The target is the methionine–tRNA ligase of Candidatus Roizmanbacteria, in a sequence that may be only one domain of it.

Target sequence: MDKNTIGFKDFEKLDLRIGEVKDATPVEGSRKLMMLTVDFGTYREPATILAGILEIYNKEDVVGKKFIFVANLEPKEMAGALSNGMMLAADVENEPFLLEVPQKLANGSQVC

Starting antibody, heavy chain (VH) then light chain (VL), each numbered sequentially from its own first residue: VH: QVQLQESGPGLVAPSQSLSITCTVSGFSLTNYVMNWVRQPPGKGLEWLGMIGVKGYTAYNSALKSRLSISKDNSKSQVFLKMNSLHTDDTARYYCARTRRDSLDYWGQGTTVTVSS VL: DIVLTQSPASLSASVGETVTITCRASGNVGKLLAWYQQKQGKSPQLLVYYASNLADGVPSRFSGSGSGTQYSLKINSLQPDDFGSYYCQHSKGEITFGGGTKLEIK

Folding the sequences together gives this model.
């Protein structure tokens, strides 16, 4: 799954935003999926985003904290729920490591 | 050195409950996902469920109404409980550790026979 | 749920031969596939993770390959110690094992 070189115009298609996790609940029956309610301030309405972090992290690890999200992905059905974005995390041997950002950053701030 | 060892009842009557303990050493349960897997005599392996680093559990969907997994990090123990036993639950029961989305260390297993 | 179908169910081979065991998934498992060896009366032991990576201490005569829905375990220069059962396993969603392949030495 090697990725090809892209131009800057391809990178500009991504809407990367600071989001605050307001709630987090396991997706029923899923081994890995946590359903996040993500606040983007005045930039857009809150979004439901699924993240495969449940084996390692719980609600207390994410609620009230801020992360970087891809805010403009097509909705994707996962385990019977829709995800309206993606949380960025470091992927080491398919194990996620959360990348928490400073609390002083405003929700909805652009990342580039 | 990583070690896992299961301890269970051996013989159990139908309709009763099964309780098995997995005792681990050489690593901390606060850092690893743990799994239960069983193998009926002469048959293949069946995943039963897991318990995550922070205690989240997920189960084989065909069996989840009868299963409960818990752990005690301070005692380095993982527990499996299965209710409403049938003779078909006769199997060798293993605990196993997750690494790299695979089960890298297994216990020796404990045999449970469900018979009247 | 993604079902794994192993073939063959059993296999006889001589020492020194090369054998291949296959594992077909009913859906794409994205190389989240492992192989285990289980000798008679013993616990399973991990051979391969992520389709093609050898676990620590596994001889290089073992190799895994595949992607998507089709995976294989190859054993070059079969040794007497290699007989037993082999299982594939995926971790896409619920963890699921293949039905196993029994390898017997002729």
């Amino acid at each position: 799954m090697d990725k090809n070189t892209i131009g800057f115009k391809d990178f500009e298609k991504l809407d990367l935003r600071i989001g605050e996790v307001k709630d987090a609940t396991p997706v029923e029956g899923s081994r890995k999926l946590m359903m996040l309610t993500v606040d983007f301030g005045t930039y857009r309405e809150p979004a439901t985003i699924l993240a495969g972090i449940l084996e390692i992290y719980n609600k207390e690890d994410v609620v009230g904290k801020k992360f970087i999200f891809v805010a403009n992905l097509e909705p994707k059905e996962m385990a019977g729920a829709l995800s309206n974005g993606m949380m960025l995390a470091a992927d080491v041997e398919n194990e996620p490591f959360l990348l928490e950002v400073p609390q002083k950053l405003a929700n909805g701030s652009q990342v580039c | 050195q990583v070690q896992l060892q299961e301890s269970g009842p051996g013989l159990v009557a139908p309709s009763q409950s099964l309780s098995i303990t997995c005792t681990v050493s050489g690593f901390s349960l606060t850092n690893y996902v743990m799994n239960w897997v069983r193998q009926p005599p002469g048959k293949g392996l069946e995943w039963l469920g897991m318990i995550g680093v922070k205690g989240y559990t997920a189960y084989n969907s065909a069996l989840k109404s009868r299963l409960s997994i818990s752990k005690d990090n301070s005692k380095s123990q993982v527990f499996l409980k299965m209710n409403s036993l049938h003779t078909d639950d006769t199997a060798r029961y293993y605990c196993a550790r997750t690494r790299r989305d695979s089960l890298d260390y297994w216990g020796q297993g404990t045999t449970v026979t469900v018979s009247s | 749920d993604i079902v794994l179908t192993q073939s063959p169910a059993s296999l006889s081979a001589s020492v020194g031969e090369t054998v291949t065991i296959t594992c077909r998934a009913s859906g794409n498992v994205g190389k989240l596939l492992a192989w285990y060896q289980q000798k008679q009366g013993k616990s399973p032991q991990l051979l391969v993770y992520y389709a093609s990576n050898l676990a620590d201490g596994v001889p290089s005569r073992f190799s895994g390959s595949g992607s998507g829905t089709q995976y294989s375990l190859k054993i070059n220069s079969l040794q007497p110690d290699d007989f037993g059962s082999y299982y594939c396993q995926h971790s896409k969603g619920e963890i699921t094992f293949g039905g196993g392949t029994k390898l017997e030495i002729k």

Both the complexes and the binding outcomes described here are computed predictions from modeled structures, not measurements.

## Step 1: light-chain Y50V and S91E

The incumbent is the starting antibody. Light-chain Y50, in CDR-L2, hydrogen-bonds to the backbone of the target's E93 and rests against N94. Light-chain S91, in CDR-L3, uses its own backbone to hydrogen-bond to the target's R31. The edits shorten the first side chain to V and give the second a negative charge.

Predicted affinity is essentially unchanged, and the incumbent stays. E91 keeps the backbone hydrogen bond and adds a salt bridge with R31, while V50 retains only a marginal contact with N94. A plausible reading is that the new charge pairing offsets what the smaller V gives up, though the two effects are not separated.

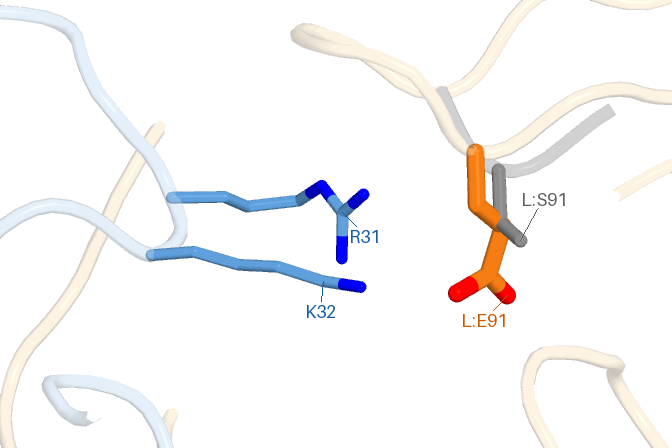
Close-up of light-chain S91E with the target's R31 and K32; the old side chain is gray, the new one orange and the target's residues blue. The close-ups each come from a single predicted structure, whose polar contacts are dashed; a bond that most other predictions lack is treated as absent in the text.

## Step 2: light-chain I95E

Light-chain I95, in CDR-L3, lies against the target's R31. The edit replaces this greasy side chain with an acidic one, beside a basic target residue.

The edited antibody underperforms the incumbent in silico by a wide margin, so I95 stays. The model finds no reliable placement for the variant, leaving no new contacts to read. Opposite charges alone might have suggested a gain; perhaps burying a charge where a nonpolar side chain used to pack costs more than R31 can repay.

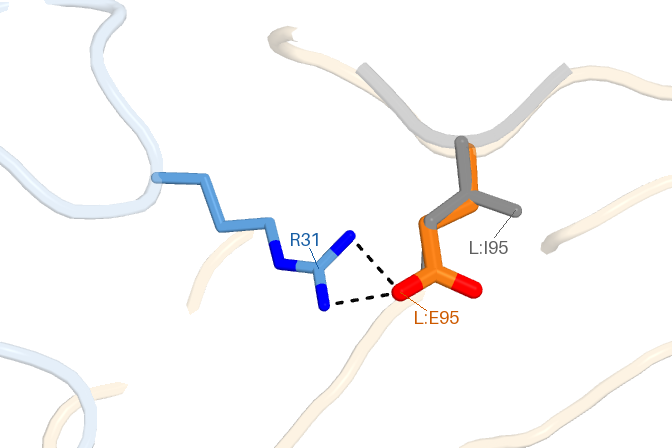
Close-up of light-chain I95E with the target's R31.

## Step 3: heavy-chain V33K and G52N

Heavy-chain V33, in CDR-H1, packs against the target's E55. Heavy-chain G52, in CDR-H2, sits at the edge of the same residue with very little contact. The edits put a long basic side chain at 33 and a polar one at 52.

This pair is predicted to weaken binding severely, and the incumbent is kept. Neither new residue has a trustworthy position in the model. K33 could in principle pair with E55, so the contacts do not explain the loss; one possibility is that two larger side chains crowd a tight spot.

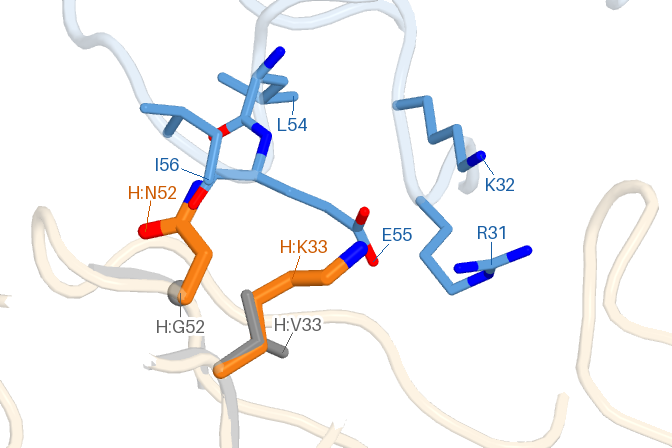
Close-up of heavy-chain V33K and G52N, laid onto the earlier design's pose, with the target's R31, K32, L54, E55 and I56.

## Step 4: heavy-chain R100G and D101L

These neighbors in CDR-H3 carry much of the interface's charge. Heavy-chain R100 packs on the target's E93 and forms a salt bridge with it. Heavy-chain D101 forms a salt bridge with K32 and hydrogen-bonds to N94, although it also sits close to the like-charged E55. The edits remove both charges.

The double edit is expected to be a far weaker binder, and it is not carried forward. No dependable pose emerges. The likely reason is the loss of charge partners for E93 and K32, but the pair does not show which loss matters more.

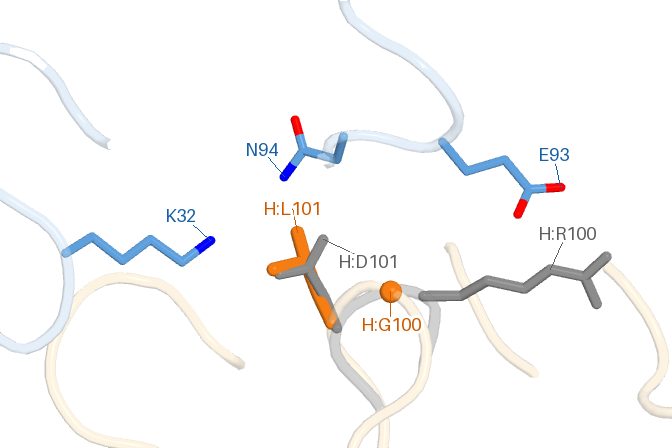
Close-up of heavy-chain R100G and D101L, laid onto the earlier design's pose, with the target's K32, E93 and N94.

## Step 5: heavy-chain V33T and D101N

Both positions return with gentler changes. Heavy-chain V33, against the target's E55, becomes the similarly sized but more polar T. Heavy-chain D101, which holds K32 by charge and N94 by a hydrogen bond, becomes N, close to D in size but neutral.

Even so, predicted affinity is much lower, and the incumbent stands. The model cannot settle the variant against the target. N101 can still hydrogen-bond but cannot form a salt bridge with K32, which may account for much of the drop; the share due to T33 remains unknown.

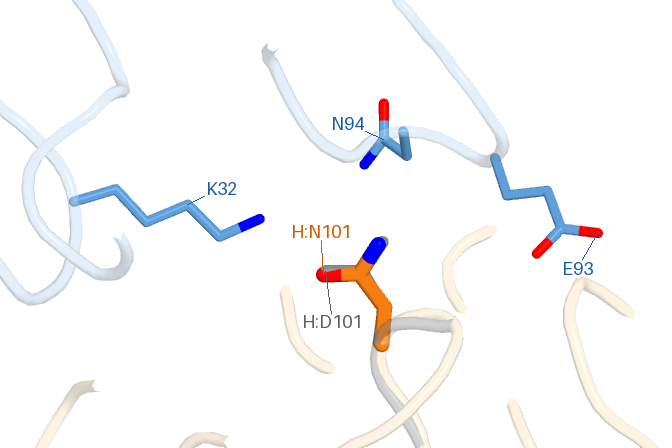
Close-up of heavy-chain D101N, laid onto the earlier design's pose, with the target's K32, E93 and N94.

## Step 6: heavy-chain Y56W and light-chain I95V

Heavy-chain Y56, in CDR-H2, packs on the target's P26, R31 and L54 and hydrogen-bonds to the backbone of S30. Light-chain I95 packs on R31. The edits enlarge the aromatic ring system at 56 and trim the aliphatic side chain at 95.

In silico, the pair underperforms the incumbent, a plain loss but not a collapse. W56 keeps P26, L54 and the hydrogen bond to S30 but no longer packs on R31; V95 still does. Weaker packing around R31 could explain the result, with the two edits' shares unresolved. Neither is adopted.

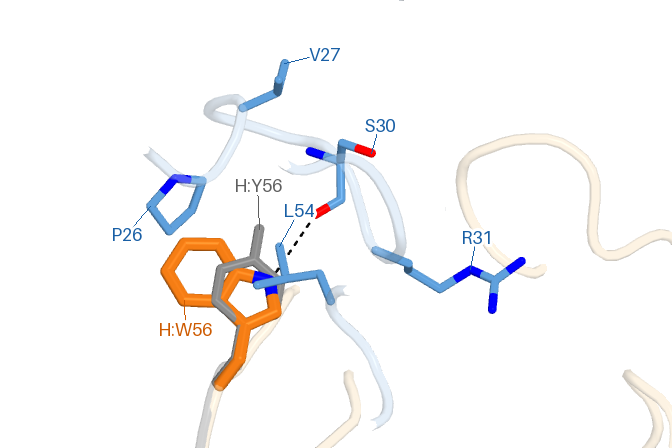
Close-up of heavy-chain Y56W with the target's P26, V27, S30, R31 and L54.

## Step 7: light-chain G93F

Light-chain G93, in CDR-L3, has no side chain to offer; its backbone hydrogen-bonds to the target's R31. The edit introduces a large aromatic ring.

The prediction barely moves, and G93 remains in the incumbent. F93 preserves the backbone hydrogen bond and adds no listed contact. That suggests the position tolerates bulk, but a ring that reaches nothing on the target earns nothing.

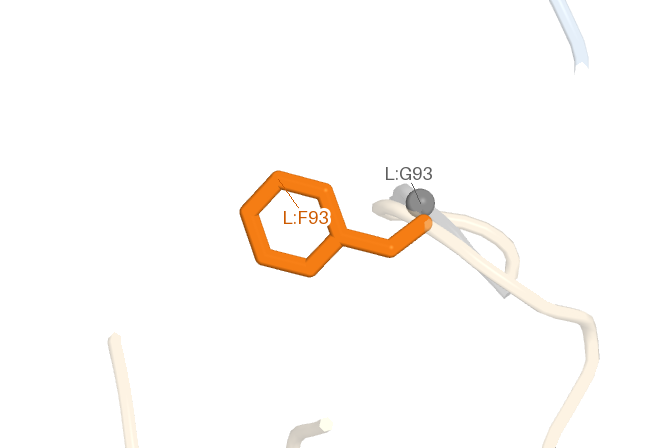
Close-up of light-chain G93F, with no target residue close enough to be drawn.

## Step 8: heavy-chain V33K

Here the lysine at heavy-chain position 33 stands alone, replacing the V that packs on the target's E55.

The single edit is predicted to weaken binding drastically, and V33 stays. Again there is no confident arrangement to inspect. With no companion edit to blame, K33 is itself sufficient for the loss. A long, charged side chain probably does not fit where a compact nonpolar one packs, even with an acidic residue nearby.

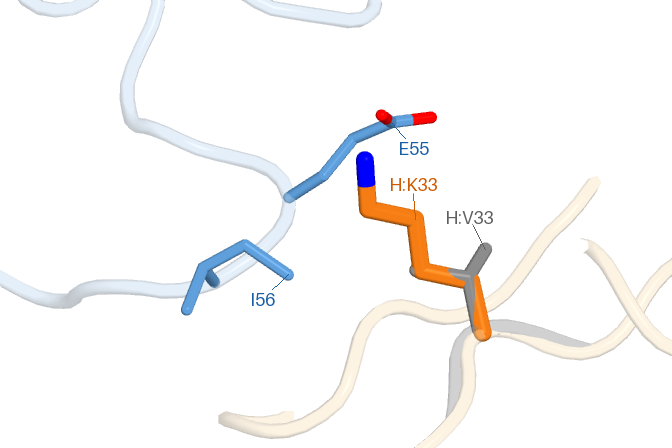
Close-up of heavy-chain V33K, laid onto the earlier design's pose, with the target's E55 and I56.

## Step 9: heavy-chain V33K and D101Y

K33 is now joined by a change in CDR-H3: heavy-chain D101, the partner of the target's K32 and N94, becomes a large, neutral aromatic.

The combination is expected to be a much weaker binder than the incumbent, which does not change. Its pose is too uncertain to supply contacts. K33 already accounts for a large loss by itself; Y101 also gives up the negative charge facing K32, but its own effect cannot be read from this pair.

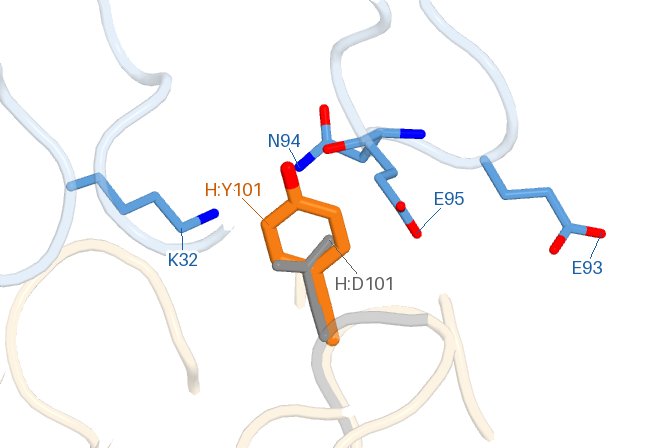
Close-up of heavy-chain D101Y, laid onto the earlier design's pose, with the target's K32, E93, N94 and E95.

## Step 10: heavy-chain V33K and light-chain Y50K

Two lysines arrive together. One replaces heavy-chain V33 beside the target's E55; the other replaces light-chain Y50, which hydrogen-bonds to the backbone of E93 and packs on N94. Each new positive charge lies near an acidic target residue.

Predicted affinity falls steeply, and both edits are dropped. The modeled interface is not reliable enough to show whether either lysine finds an acidic partner. K33 is again enough to explain the result, so K50 is left unjudged.

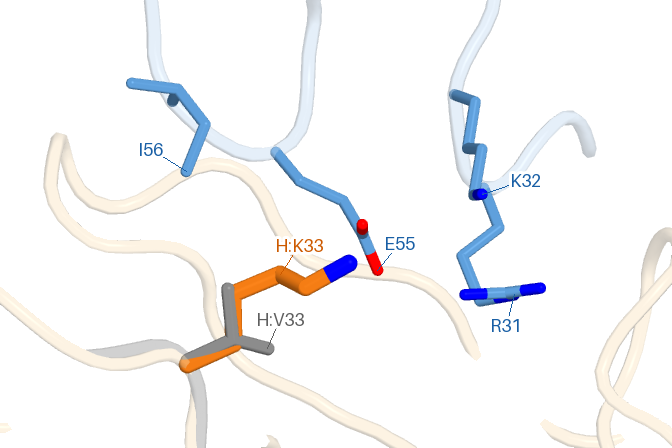
Close-up of heavy-chain V33K, laid onto the earlier design's pose, with the target's R31, K32, E55 and I56.

## Step 11: heavy-chain K54H and light-chain G93Q

Heavy-chain K54, in CDR-H2, packs on the target's Y57 and N58 and forms a salt bridge with D61. Light-chain G93 contributes its backbone hydrogen bond to R31. The edits exchange K for the shorter H and give position 93 a polar side chain.

The pair is predicted to weaken binding, clearly though not catastrophically, and the incumbent holds. H54 still packs on Y57 and N58, and it hydrogen-bonds to D61 and to the backbone of I56. Q93 retains the R31 hydrogen bond. Trading the salt bridge for a hydrogen bond is a likely cause, but Q93 is not cleared by this comparison.

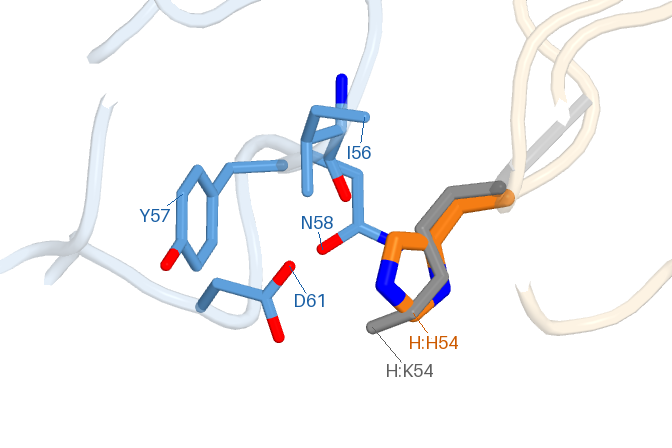
Close-up of heavy-chain K54H with the target's I56, Y57, N58 and D61.

## Step 12: heavy-chain Y56F and light-chain S91R

Heavy-chain Y56 packs on the target's P26, R31 and L54 and hydrogen-bonds to the backbone of S30; F keeps the ring but drops the hydroxyl. Light-chain S91, whose backbone hydrogen-bonds to R31, becomes a bulky, positively charged R.

In silico, this version falls far short of the incumbent and is set aside. No firm pose is available for either new residue. Placing R91 next to the target's R31 invites charge repulsion, a reasonable suspect, but the lost hydroxyl at 56 could also contribute.

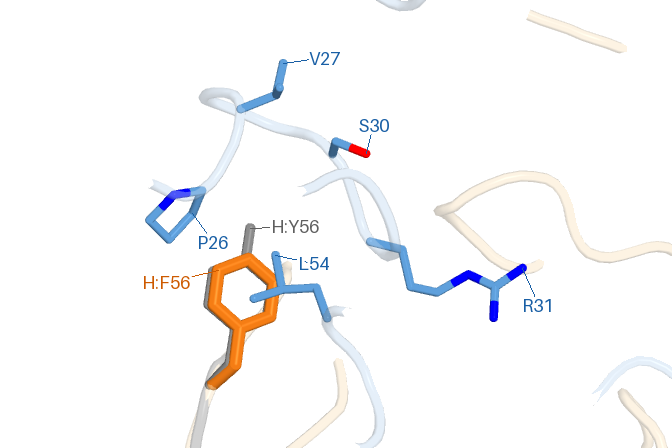
Close-up of heavy-chain Y56F, laid onto the earlier design's pose, with the target's P26, V27, S30, R31 and L54.

## Step 13: heavy-chain D101F

Heavy-chain D101 is edited alone. Its salt bridge with the target's K32 and hydrogen bond to N94 are at stake, as is its uneasy closeness to E55. F removes the charge and all hydrogen-bonding ability from the side chain.

The edit is expected to produce a far weaker binder, and D101 is retained. The model offers no confident interface for F101. Relief from E55 evidently does not compensate in the prediction; losing the charge opposite K32 is the simplest explanation, with added bulk a possible second one.

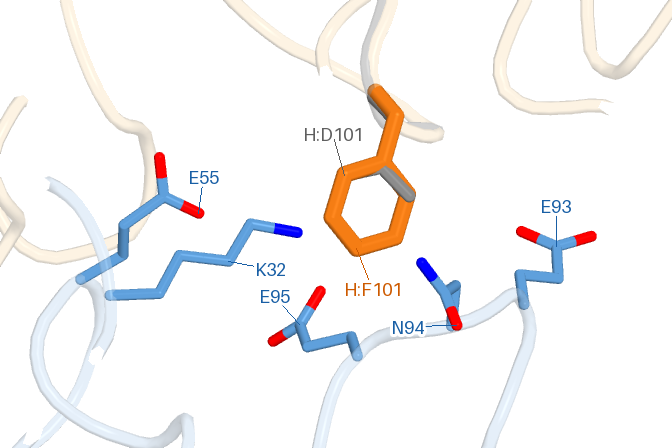
Close-up of heavy-chain D101F, laid onto the earlier design's pose, with the target's K32, E55, E93, N94 and E95.

## Step 14: light-chain I95L

Light-chain I95 packs on the target's R31. L has the same size and greasy character, with its branch placed differently.

The two versions are predicted to bind about equally well, so the incumbent keeps I95. L95 still packs on R31. Elsewhere, light-chain Y50 trades its hydrogen bond to the backbone of E93 for one to N94, and heavy-chain Y56 no longer packs on R31. Similar nonpolar character probably explains the near-tie.

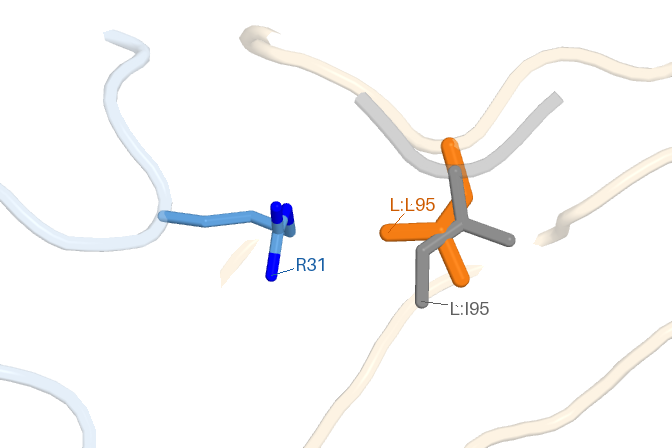
Close-up of light-chain I95L with the target's R31.

## Step 15: heavy-chain V53W and light-chain G93Q

Heavy-chain V53, in CDR-H2, shares a backbone-to-backbone hydrogen bond with the target's E55 and packs on I56. Light-chain G93 again offers its backbone to R31. The edits bring in a broad aromatic at 53 and a polar side chain at 93.

This antibody outperforms the incumbent in silico and replaces it, so W53 and Q93 are both carried forward. W53 keeps the backbone hydrogen bond and packs on E55, I56 and F97; Q93 keeps its bond to R31. Heavy-chain K54 loses its packing on Y57, and R100 its packing on E93. The larger nonpolar surface of W53 is a likely source of the gain, although the pair does not isolate it.

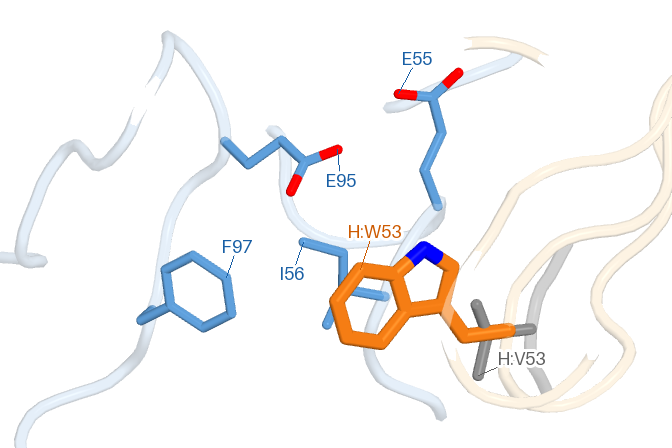
Close-up of heavy-chain V53W with the target's E55, I56, E95 and F97.

## Step 16: heavy-chain Y56R and light-chain L32I

In the new incumbent, heavy-chain Y56 still serves the target's P26, R31, L54 and the backbone of S30. Light-chain L32, in CDR-L1, makes only a faint contact with N94. The edits replace the aromatic with a basic side chain and swap one aliphatic for another.

Predicted affinity is far lower, and the incumbent is unchanged. R56 packs only on L54, and I32 has no lasting contact with the target. A positive charge near R31, in place of an aromatic ring, probably drives the loss, since L32 had little contact to lose.

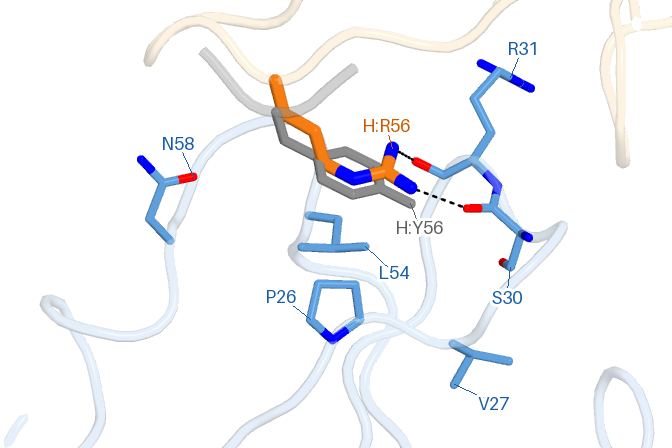
Close-up of heavy-chain Y56R with the target's P26, V27, S30, R31, L54 and N58.

## Step 17: heavy-chain A58F

Heavy-chain A58, in CDR-H2, is a small residue packed on the target's R31. The edit substitutes a large aromatic ring.

The single edit is predicted to strengthen binding clearly, and F58 joins W53 and Q93 in the incumbent. F58 packs on G29, S30 and R31. Heavy-chain W47 and light-chain I95 lose their packing on R31, yet the prediction still improves. Broader contact from the larger ring is the likely reason, and here the gain belongs to one edit.

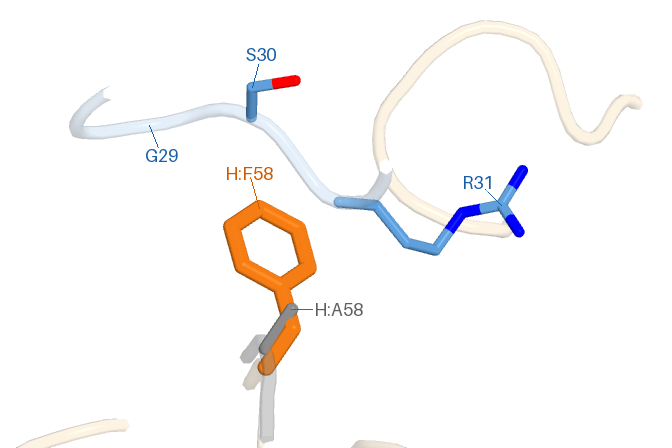
Close-up of heavy-chain A58F with the target's G29, S30 and R31.

## Step 18: heavy-chain Y56F and light-chain Y50F

In this incumbent, heavy-chain Y56 packs on the target's P26 and L54 and hydrogen-bonds to the backbone of S30. Light-chain Y50 has only slight contact with E93 and N94. Both edits remove a hydroxyl and keep the ring.

The result is expected to be a clearly stronger binder, and both edits are adopted. F56 packs on P26, R31 and L54 without the hydrogen bond to S30, while F50 packs on E93 and N94. Heavy-chain W53 no longer packs on E55. Fuller aromatic packing may outweigh the lost hydrogen bond, but the edits' separate contributions are unknown.

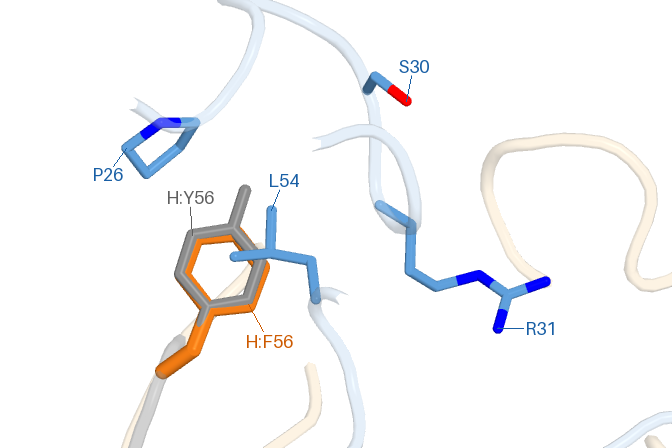
Close-up of heavy-chain Y56F with the target's P26, S30, R31 and L54.

## The overall best

The incumbent after step 18 is the best design overall, with heavy-chain V53W, Y56F and A58F and light-chain Y50F and G93Q. It is predicted to bind far more strongly than the starting antibody, and its modeled interface is confident.

Final antibody, heavy chain then light chain: VH: QVQLQESGPGLVAPSQSLSITCTVSGFSLTNYVMNWVRQPPGKGLEWLGMIGWKGFTFYNSALKSRLSISKDNSKSQVFLKMNSLHTDDTARYYCARTRRDSLDYWGQGTTVTVSS VL: DIVLTQSPASLSASVGETVTITCRASGNVGKLLAWYQQKQGKSPQLLVYFASNLADGVPSRFSGSGSGTQYSLKINSLQPDDFGSYYCQHSKQEITFGGGTKLEIK

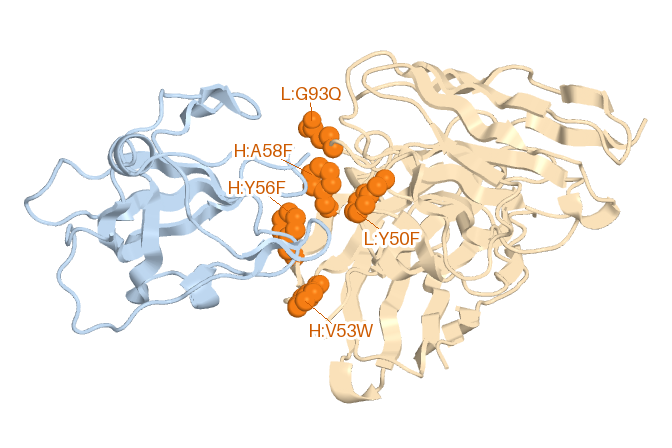
The whole final complex, with the target pale blue, the binder pale orange and the side chains that differ from the start shown as orange spheres.

## What this target wants from a binder

The predictions favor a heavy chain that lays aromatic rings across the target's loops while holding its charged residues with matching partners. In CDR-H2, F58 has the clearest support, because its gain comes from a single edit. W53 against I56 and F97 looks favorable too, though it arrived with light-chain Q93. Position 56 favors a flat aromatic: F appears in the best design, W came with a plain loss and R with a large one, each alongside another edit. F also appeared in a failed pair with light-chain R91, so its value may depend on its surroundings.

Charge matters most clearly at heavy-chain D101, which faces the target's K32 and N94. F alone is predicted to be very costly there, and every other replacement tried belonged to a failing pair. Keeping R100 opposite E93 and K54 opposite D61 is also advisable, with less certainty, since neither was tested alone. Heavy-chain V33 should stay small and nonpolar: K fails by itself, and T failed only in company.

On the light chain, position 95 favors an aliphatic residue near R31; L matches I, while E is strongly disfavored. Position 50 accepts an aromatic, and F packs well on E93 and N94 in the best design. Positions 91 and 93 work largely through their backbones, so side chains there appear more negotiable, but a positive charge at 91 beside R31 is a risk best avoided.